A site built from helices poses a mixed chemical problem: a binder must bury nonpolar side chains without stranding the charged groups among them. The target here was a tetratricopeptide repeat protein from Burkholderiaceae, whose helical face interspersed leucines, isoleucines and a cysteine with acidic residues and arginines. The binder was a nanobody, numbered sequentially along its chain. All structures and binding outcomes came from prediction, and none was measured.

Target sequence: MESDRTYLDAYLNLGCLLSECGRYDDAIEVWCNALLENPDHHLLHFNLGVALEDSGRLEQALIAYRRSIELKHGFADAHFNAARIREELGQQTQAIRHYNAYRTLNRDG

Starting nanobody: DVQLVESGGGLVQPGGSLRLSCAASESPDFLSTVAWYRQGPGEQRELVAVIIVEDHKAYADSVKGRFTISRDNAKNMVYLLMSNLRPEDTAVYYCNRTSTPPWGQGTQVTVSS

This is the structural model for those sequences.
Amino acid sequence: MESDRTYLDAYLNLGCLLSECGRYDDAIEVWCNALLENPDHHLLHFNLGVALEDSGRLEQALIAYRRSIELKHGFADAHFNAARIREELGQQTQAIRHYNAYRTLNRDG
Amino acid sequence: DVQLVESGGGLVQPGGSLRLSCAASESPDFLSTVAWYRQGPGEQRELVAVIIVEDHKAYADSVKGRFTISRDNAKNMVYLLMSNLRPEDTAVYYCNRTSTPPWGQGTQVTVSS
Repeated sequence: MESDRTYLDAYLNLGCLLSECGRYDDAIEVWCNALLENPDHHLLHFNLGVALEDSGRLEQALIAYRRSIELKHGFADAHFNAARIREELGQQTQAIRHYNAYRTLNRDG
Repeated sequence: DVQLVESGGGLVQPGGSLRLSCAASESPDFLSTVAWYRQGPGEQRELVAVIIVEDHKAYADSVKGRFTISRDNAKNMVYLLMSNLRPEDTAVYYCNRTSTPPWGQGTQVTVSS
């Protein structure tokens, strides 16, 4: 079996604590190790995106959010965060596409 | 659409070294996550190394200290440098952004005297 829920939750919680303390590279390292056991877990990629965005690495954050969406197409939070970055980068058409997906997912949910 | 193509495999003696290459078909400045997997005869595919943003890396215990994953963004390449190779490293090696299809053709590494 490729995942252990208990260990994954511990990695997620530790990474979140580190990120909340502004220790973005440490959070990323924790989540990178978690990917050895859970390479396709959409939330790991989403959390990487948040840490990258919060540390100012906007283009890298978009790559992580895209990966999260590819792994879970209905993940509204990743669309919202990607839209905001696309908008900041002047990529209005791509931002609108993400905002529309976000609106659709929230209306249905 | 990013396609990944593996190369650099071959026949090598135990204790030898080999560098595998993973070429991206497009020019992304940075791939978020790329991993090397391997599949030996009759075995399940296993992840051996992963590289993510800003060159954060992790390795399976079976290759830790012997394999090094790296990236060259200017060439759109990810590498796996394999040192101190053992017969149990014999496998087809794949690079992928996920643990699911599609897979490339892979590159065969054979460690034999």

In the starting model, binder CDR1 met target H45 and I63, while CDR2 stretched across target I28, C32, L36, L48 and L52. In CDR3, R97 formed a salt bridge with target E70, and S99 hydrogen-bonded to target D40. This design was the first reference, the best design so far, on which mutations were made and against which they were judged. All mutations were in the binder.

With T33Y, I52L and S99R, the binder likely ranked far below the reference. The original side chains had met target H45, C32 with L48, and D40, respectively, but the variant could not be placed reliably. Although arginine might have seemed a natural partner for D40, added bulk or altered branching may have spoiled the fit.

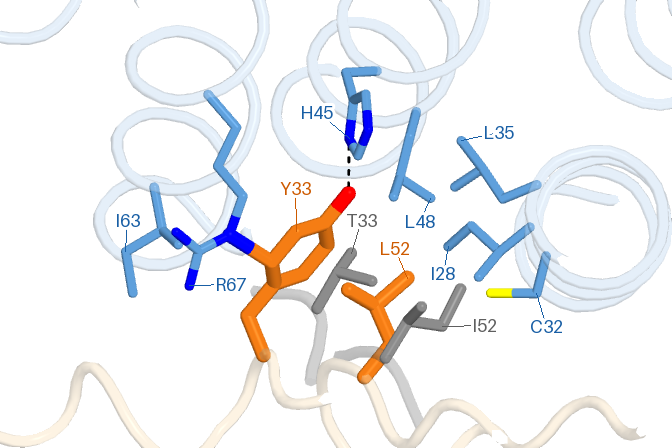
I52L and T33Y near target C32, H45 and L48, with old side chains gray, new ones orange and target residues blue. The close-ups each come from a single predicted structure, whose polar contacts are dashed; the description keeps to bonds found in a majority of the models.

The S32M, S99I, T100I mutant was expected to bind much less avidly than the reference. Binder S32 had rested against target I63, and T100 had grazed D40. No dependable pose emerged, perhaps because isoleucines offered that carboxylate no replacement for the hydroxyl of S99.

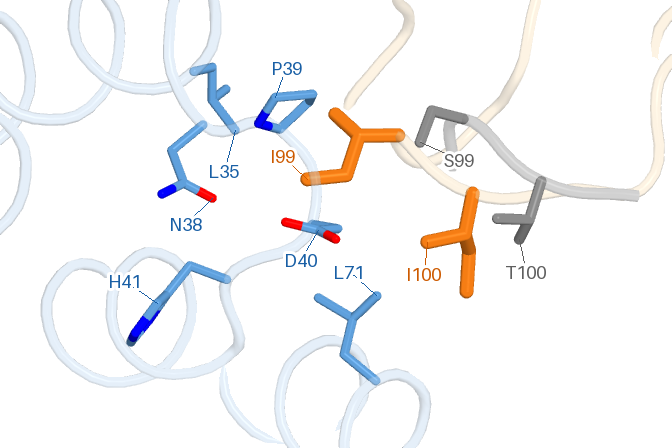
S99I and T100I near target P39, D40 and H41.

For H56N, T98L and S99G, predicted binding deteriorated. In a shifted pose, binder N56 hydrogen-bonded to the backbone of target D25 and kept I28, but lost the histidine's contact with C32. L98 reached target H45 and made a backbone hydrogen bond with R67. These gains apparently did not offset losing the bonds from S99 to target D40 and contacts elsewhere with I63 and L52.

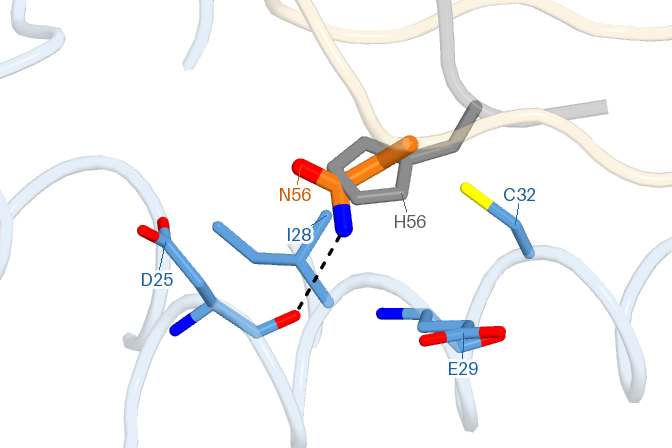
H56N beside target D25, I28, E29 and C32.

Applied to the reference, S32T, H56N and S99L strongly disfavored binding in the prediction. The old residues had engaged target I63, the patch around I28, and D40, and no credible complex remained. Position 99 had again received a larger side chain, a possible common cause of the lost poses.

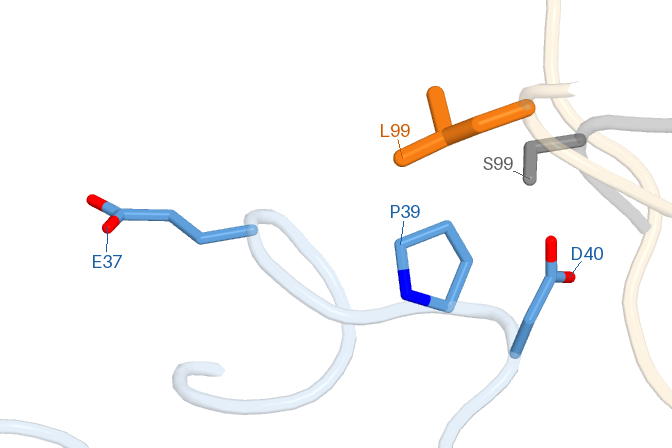
S99L beside target E37, P39 and D40.

With the reference as the baseline, V53D, H56F and T98L raised predicted affinity. Binder V53 had lain against target L52 and Q60, whereas the aspartate formed a salt bridge with R57 and a hydrogen bond with Q60. F56 spread over target D25, I28, E29 and R57, while L98 only brushed H45 and R67. The pose shifted, bringing binder T33 onto target I63 and easing the like-charge approach of R97 to target R67. The new charge pair plausibly helped, though no mutation was isolated. This variant became the reference.

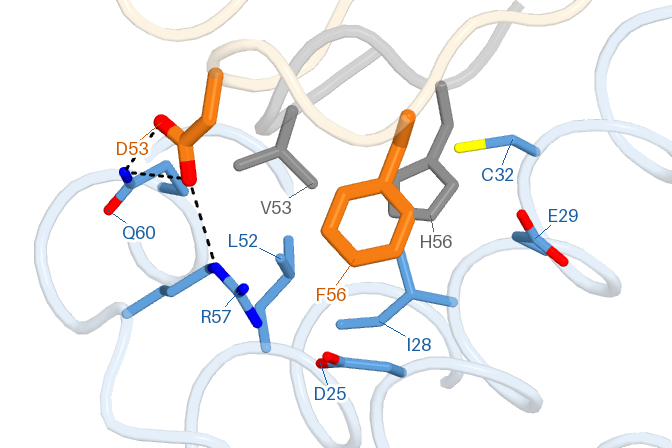
H56F and V53D with target D25, I28, E29, R57 and Q60.

The variant carrying S32N, I52L and F56E was predicted to bind far less strongly than the reference, and had no trustworthy pose. Binder S32 had touched target Q60, and I52 had sat among C32, L48, L52 and Q60. Glutamate at 56 would have faced acidic target D25 and E29, so repulsion may have compounded a poorer fit at 52.

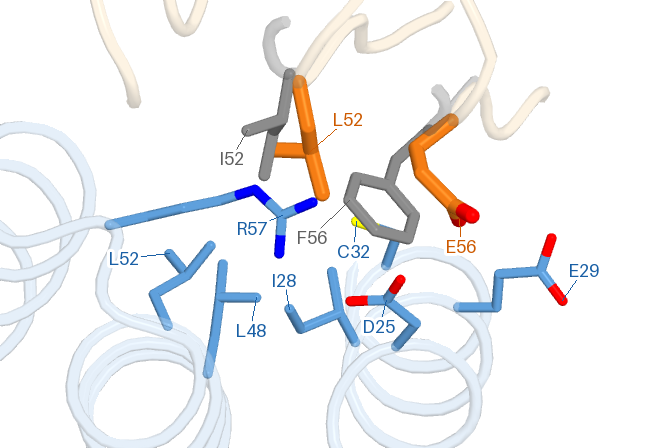
I52L and F56E, laid onto the reference pose, near target D25, E29, C32 and L48.

With T33I and V50I, the binder likely ranked above the reference. Binder I33 kept the threonine's contact with target I63 and added Q60, while I50 kept the valine's contact with L36 and added C32. Both mutations preserved β-branching and modestly enlarged the nonpolar surface, which probably filled space without crowding it. Both were carried forward.

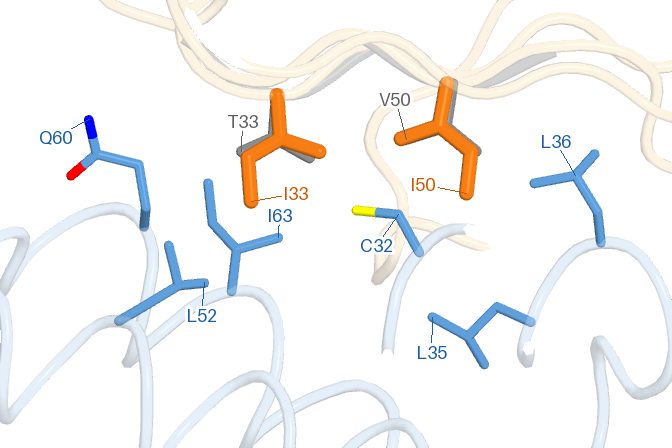
T33I and V50I with target C32, L36, Q60 and I63.

The D55N, L98K mutant was expected to bind much less avidly than the reference. Binder D55 had been paired with target R57, and L98 had leaned on H45. The model offered no reliable placement; the mutations removed a salt bridge and introduced a positive charge near target R67, and either could have been costly.

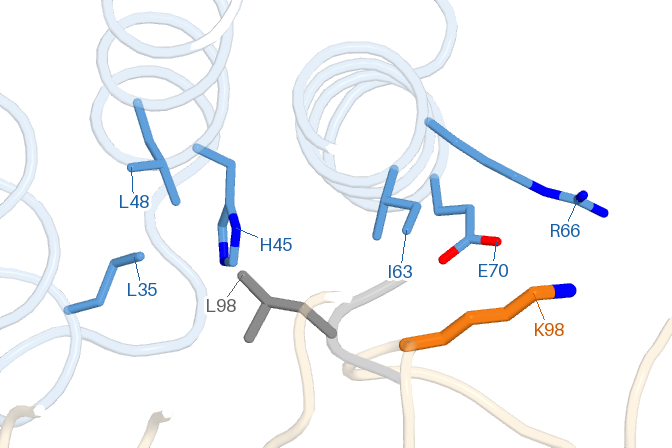
L98K, laid onto the reference pose, near target L35, H45, L48 and I63.

For D55N, F56I and R97E, predicted binding persisted about unchanged, and the reference was kept. Binder N55 lost the salt bridge to target R57, I56 retained only I28, and E97 hardly reached I63, which the arginine had contacted. The contacts did not explain this tolerance, although a negative charge near the target's arginines may have compensated. The result suggested that L98K had been the greater liability in the preceding variant.

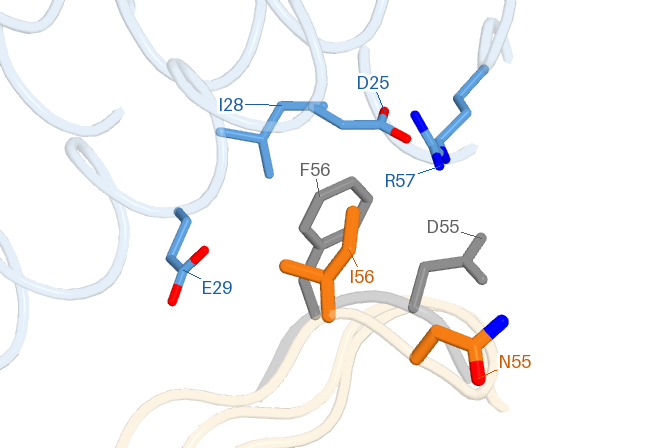
F56I and D55N near target D25, I28, E29 and R57.

Applied to the reference, S32L, K57I and S99G favored binding in the prediction. Binder L32 met target Q60, as serine had, and position 57 made no steady contact before or after. Where S99 had only skimmed the target, G99 formed a backbone hydrogen bond with R67, and neighboring T100 gained a hydrogen bond with target E70. Glycine may have let CDR3 settle closer, although it had also appeared in an earlier, lower-ranked combination. The reference acquired all three mutations.

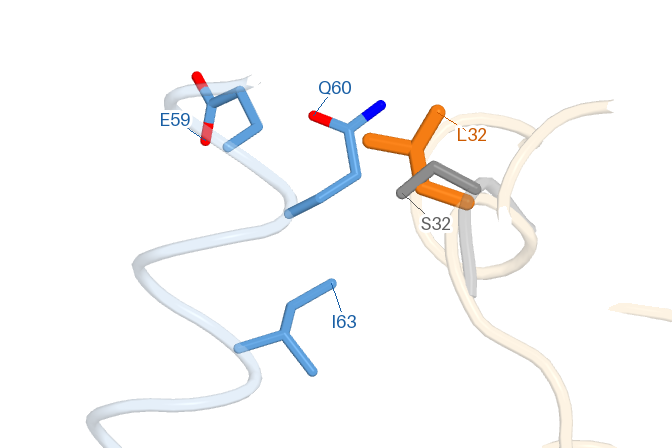
S32L beside target E59, Q60 and I63.

With the reference as the baseline, I50E and P101E sharply lowered predicted affinity. Binder E50 still lay against target C32 and L36, where a carboxylate would probably lose water without finding a countercharge. E101 made backbone hydrogen bonds with target R66 and E70, which proline had scarcely touched, but T100 lost its hydrogen bond to E70.

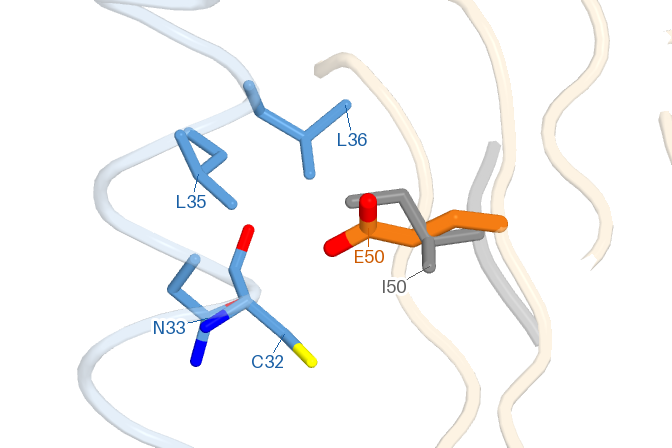
I50E with target C32, N33, L35 and L36.

The variant carrying I52R and G99N was predicted to bind far less strongly than the reference, and could not be positioned with confidence. Binder I52 had nestled against target C32 and L48, an unlikely home for a long, charged side chain. Asparagine at 99 may also have hindered the backbone approach to target R67.

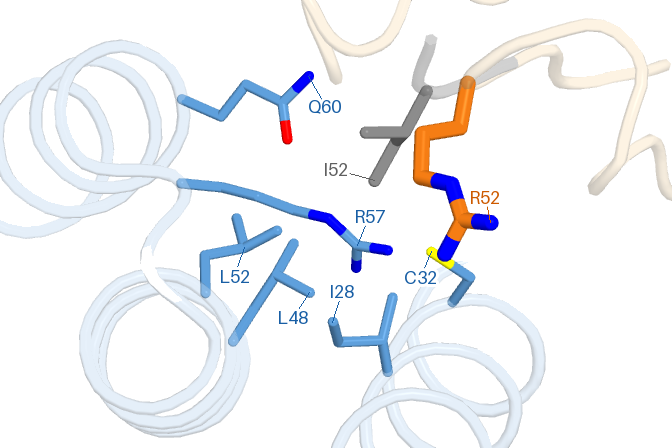
I52R near target C32, L48, L52 and R57.

With D53Y, A58L and R97Y, the binder likely ranked far below the reference. In a shifted pose, binder Y53 gave up the salt bridge to target R57 and only grazed Q60, while position 58 moved from target C32 to E29. Y97 added target H45 and R67 to the arginine's contact with I63, but this wider coverage apparently could not make up for the disturbance in CDR2.

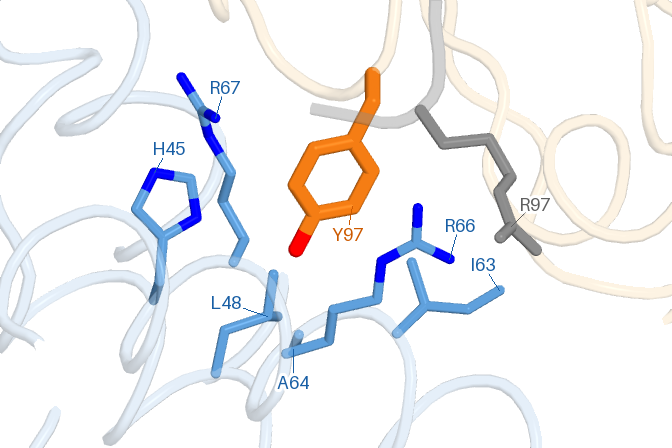
R97Y with target H45, I63 and R67.

The F56P, T100G mutant was expected to bind about as well as the reference, which was retained. Binder P56 lost the ring's contacts with target D25, I28, E29 and R57, and G100 lost the hydrogen bond to E70. Binder I57, however, reached target E29 and C32, and I52 exchanged C32 and L48 for target L52. This repacking may have offset the losses.

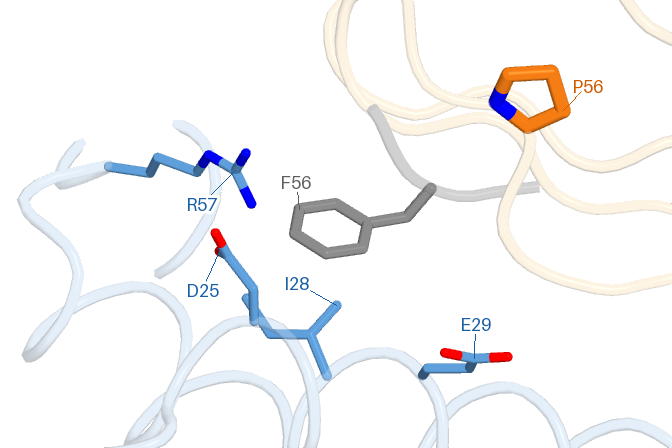
F56P near target D25, I28, E29 and R57.

For L32W, D53Y and L98E, predicted binding deteriorated greatly. The pose shifted, and binder W32 met target I63 instead of Q60. Y53 lay against target L52, Q60 and I63 but lacked the aspartate's polar bonds. E98 left target H45 and A64 for P39 and a salt bridge with R67. The new contacts seemed a poor exchange for the old.

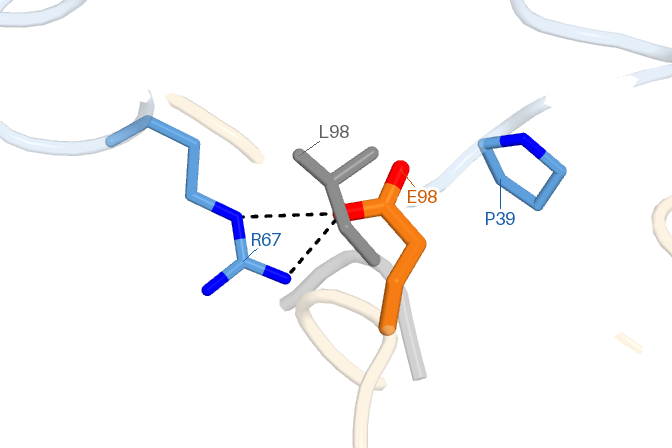
L98E with target P39 and R67, the old binder laid onto the new pose.

Applied to the reference, Y59L and L98H disfavored binding in the prediction. Binder position 59 only brushed target L36 with either side chain. H98 hydrogen-bonded to target H45 but lost the leucine's contact with A64 and its backbone bond to R67, suggesting that a polar ring fitted this spot less well than leucine.

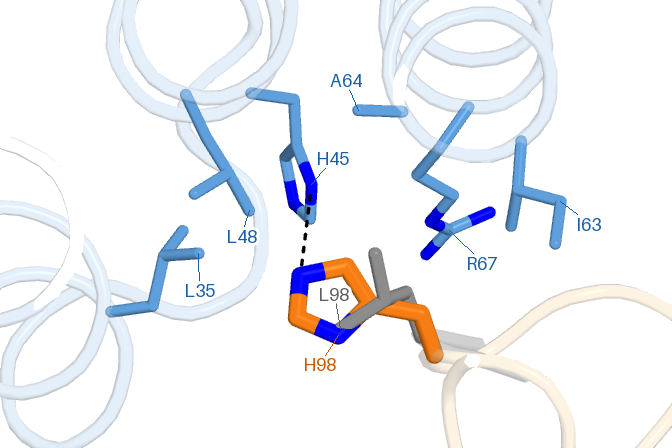
L98H with target H45, A64 and R67.

With the reference as the baseline, I33V, I50F and L98S greatly lowered predicted affinity and left no dependable pose. The smaller residues at 33 and 98 probably withdrew surface from target Q60, I63, H45 and A64, while phenylalanine at 50 may have crowded target C32 and L36.

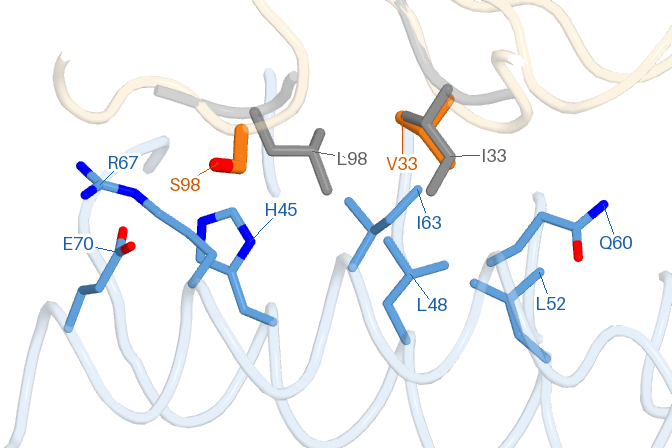
L98S and I33V, laid onto the reference pose, near target H45, Q60, I63 and R67.

The variant carrying D53L and L98F was predicted to bind far less strongly than the reference, again without a credible pose. Leucine at 53 could not reproduce the polar bonds to target R57 and Q60, and a rigid ring at 98 may have fitted poorly beside target H45 and A64.

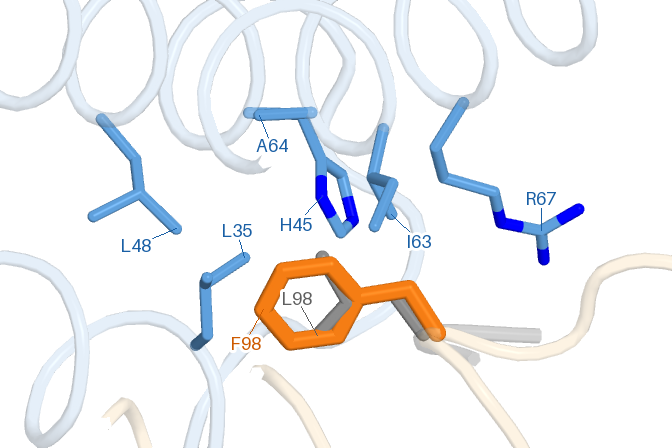
L98F near target H45, A64 and R67.

The best design overall therefore combined S32L, T33I, V50I, V53D, H56F, K57I, T98L and S99G. It was predicted to bind far better than the starting nanobody, with a confidently modelled interface.

Final nanobody: DVQLVESGGGLVQPGGSLRLSCAASESPDFLLIVAWYRQGPGEQRELVAIIIDEDFIAYADSVKGRFTISRDNAKNMVYLLMSNLRPEDTAVYYCNRLGTPPWGQGTQVTVSS

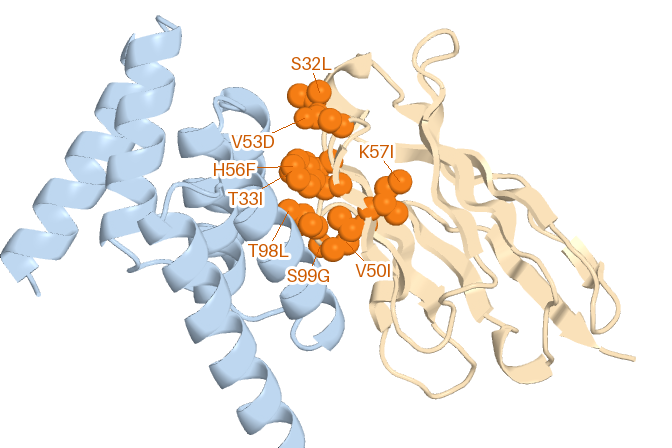
The final complex, with the target pale blue, the binder pale orange and side chains that differ from the start as orange spheres.

Although mutations were always tested in groups, the predictions favored a nonpolar center with well-matched polar edges. The center comprised binder I50 and I52 against target C32, L36 and L48, flanked by framework L47 on target L35, L36 and P39, and by L32 and I33 over target Q60 and I63. At one edge, aspartate at binder 53 suited target R57 and Q60. At the other, leucine at 98 suited target H45 and A64, and glycine at 99 accompanied a backbone hydrogen bond to R67. Binder D55, F56, R97 and T100 made contacts but were replaceable in some combinations.

The predictions disfavored variants with charge or aromatic bulk at binder 50, any replacement tried for I52, an acid at 56, or a hydrophobic residue in place of D53. They likewise disfavored those with charged, polar or aromatic replacements for L98, or anything larger than serine at 99. This target appeared to want closely fitting aliphatic side chains, a carboxylate facing its R57, and room for the CDR3 backbone to approach its R67.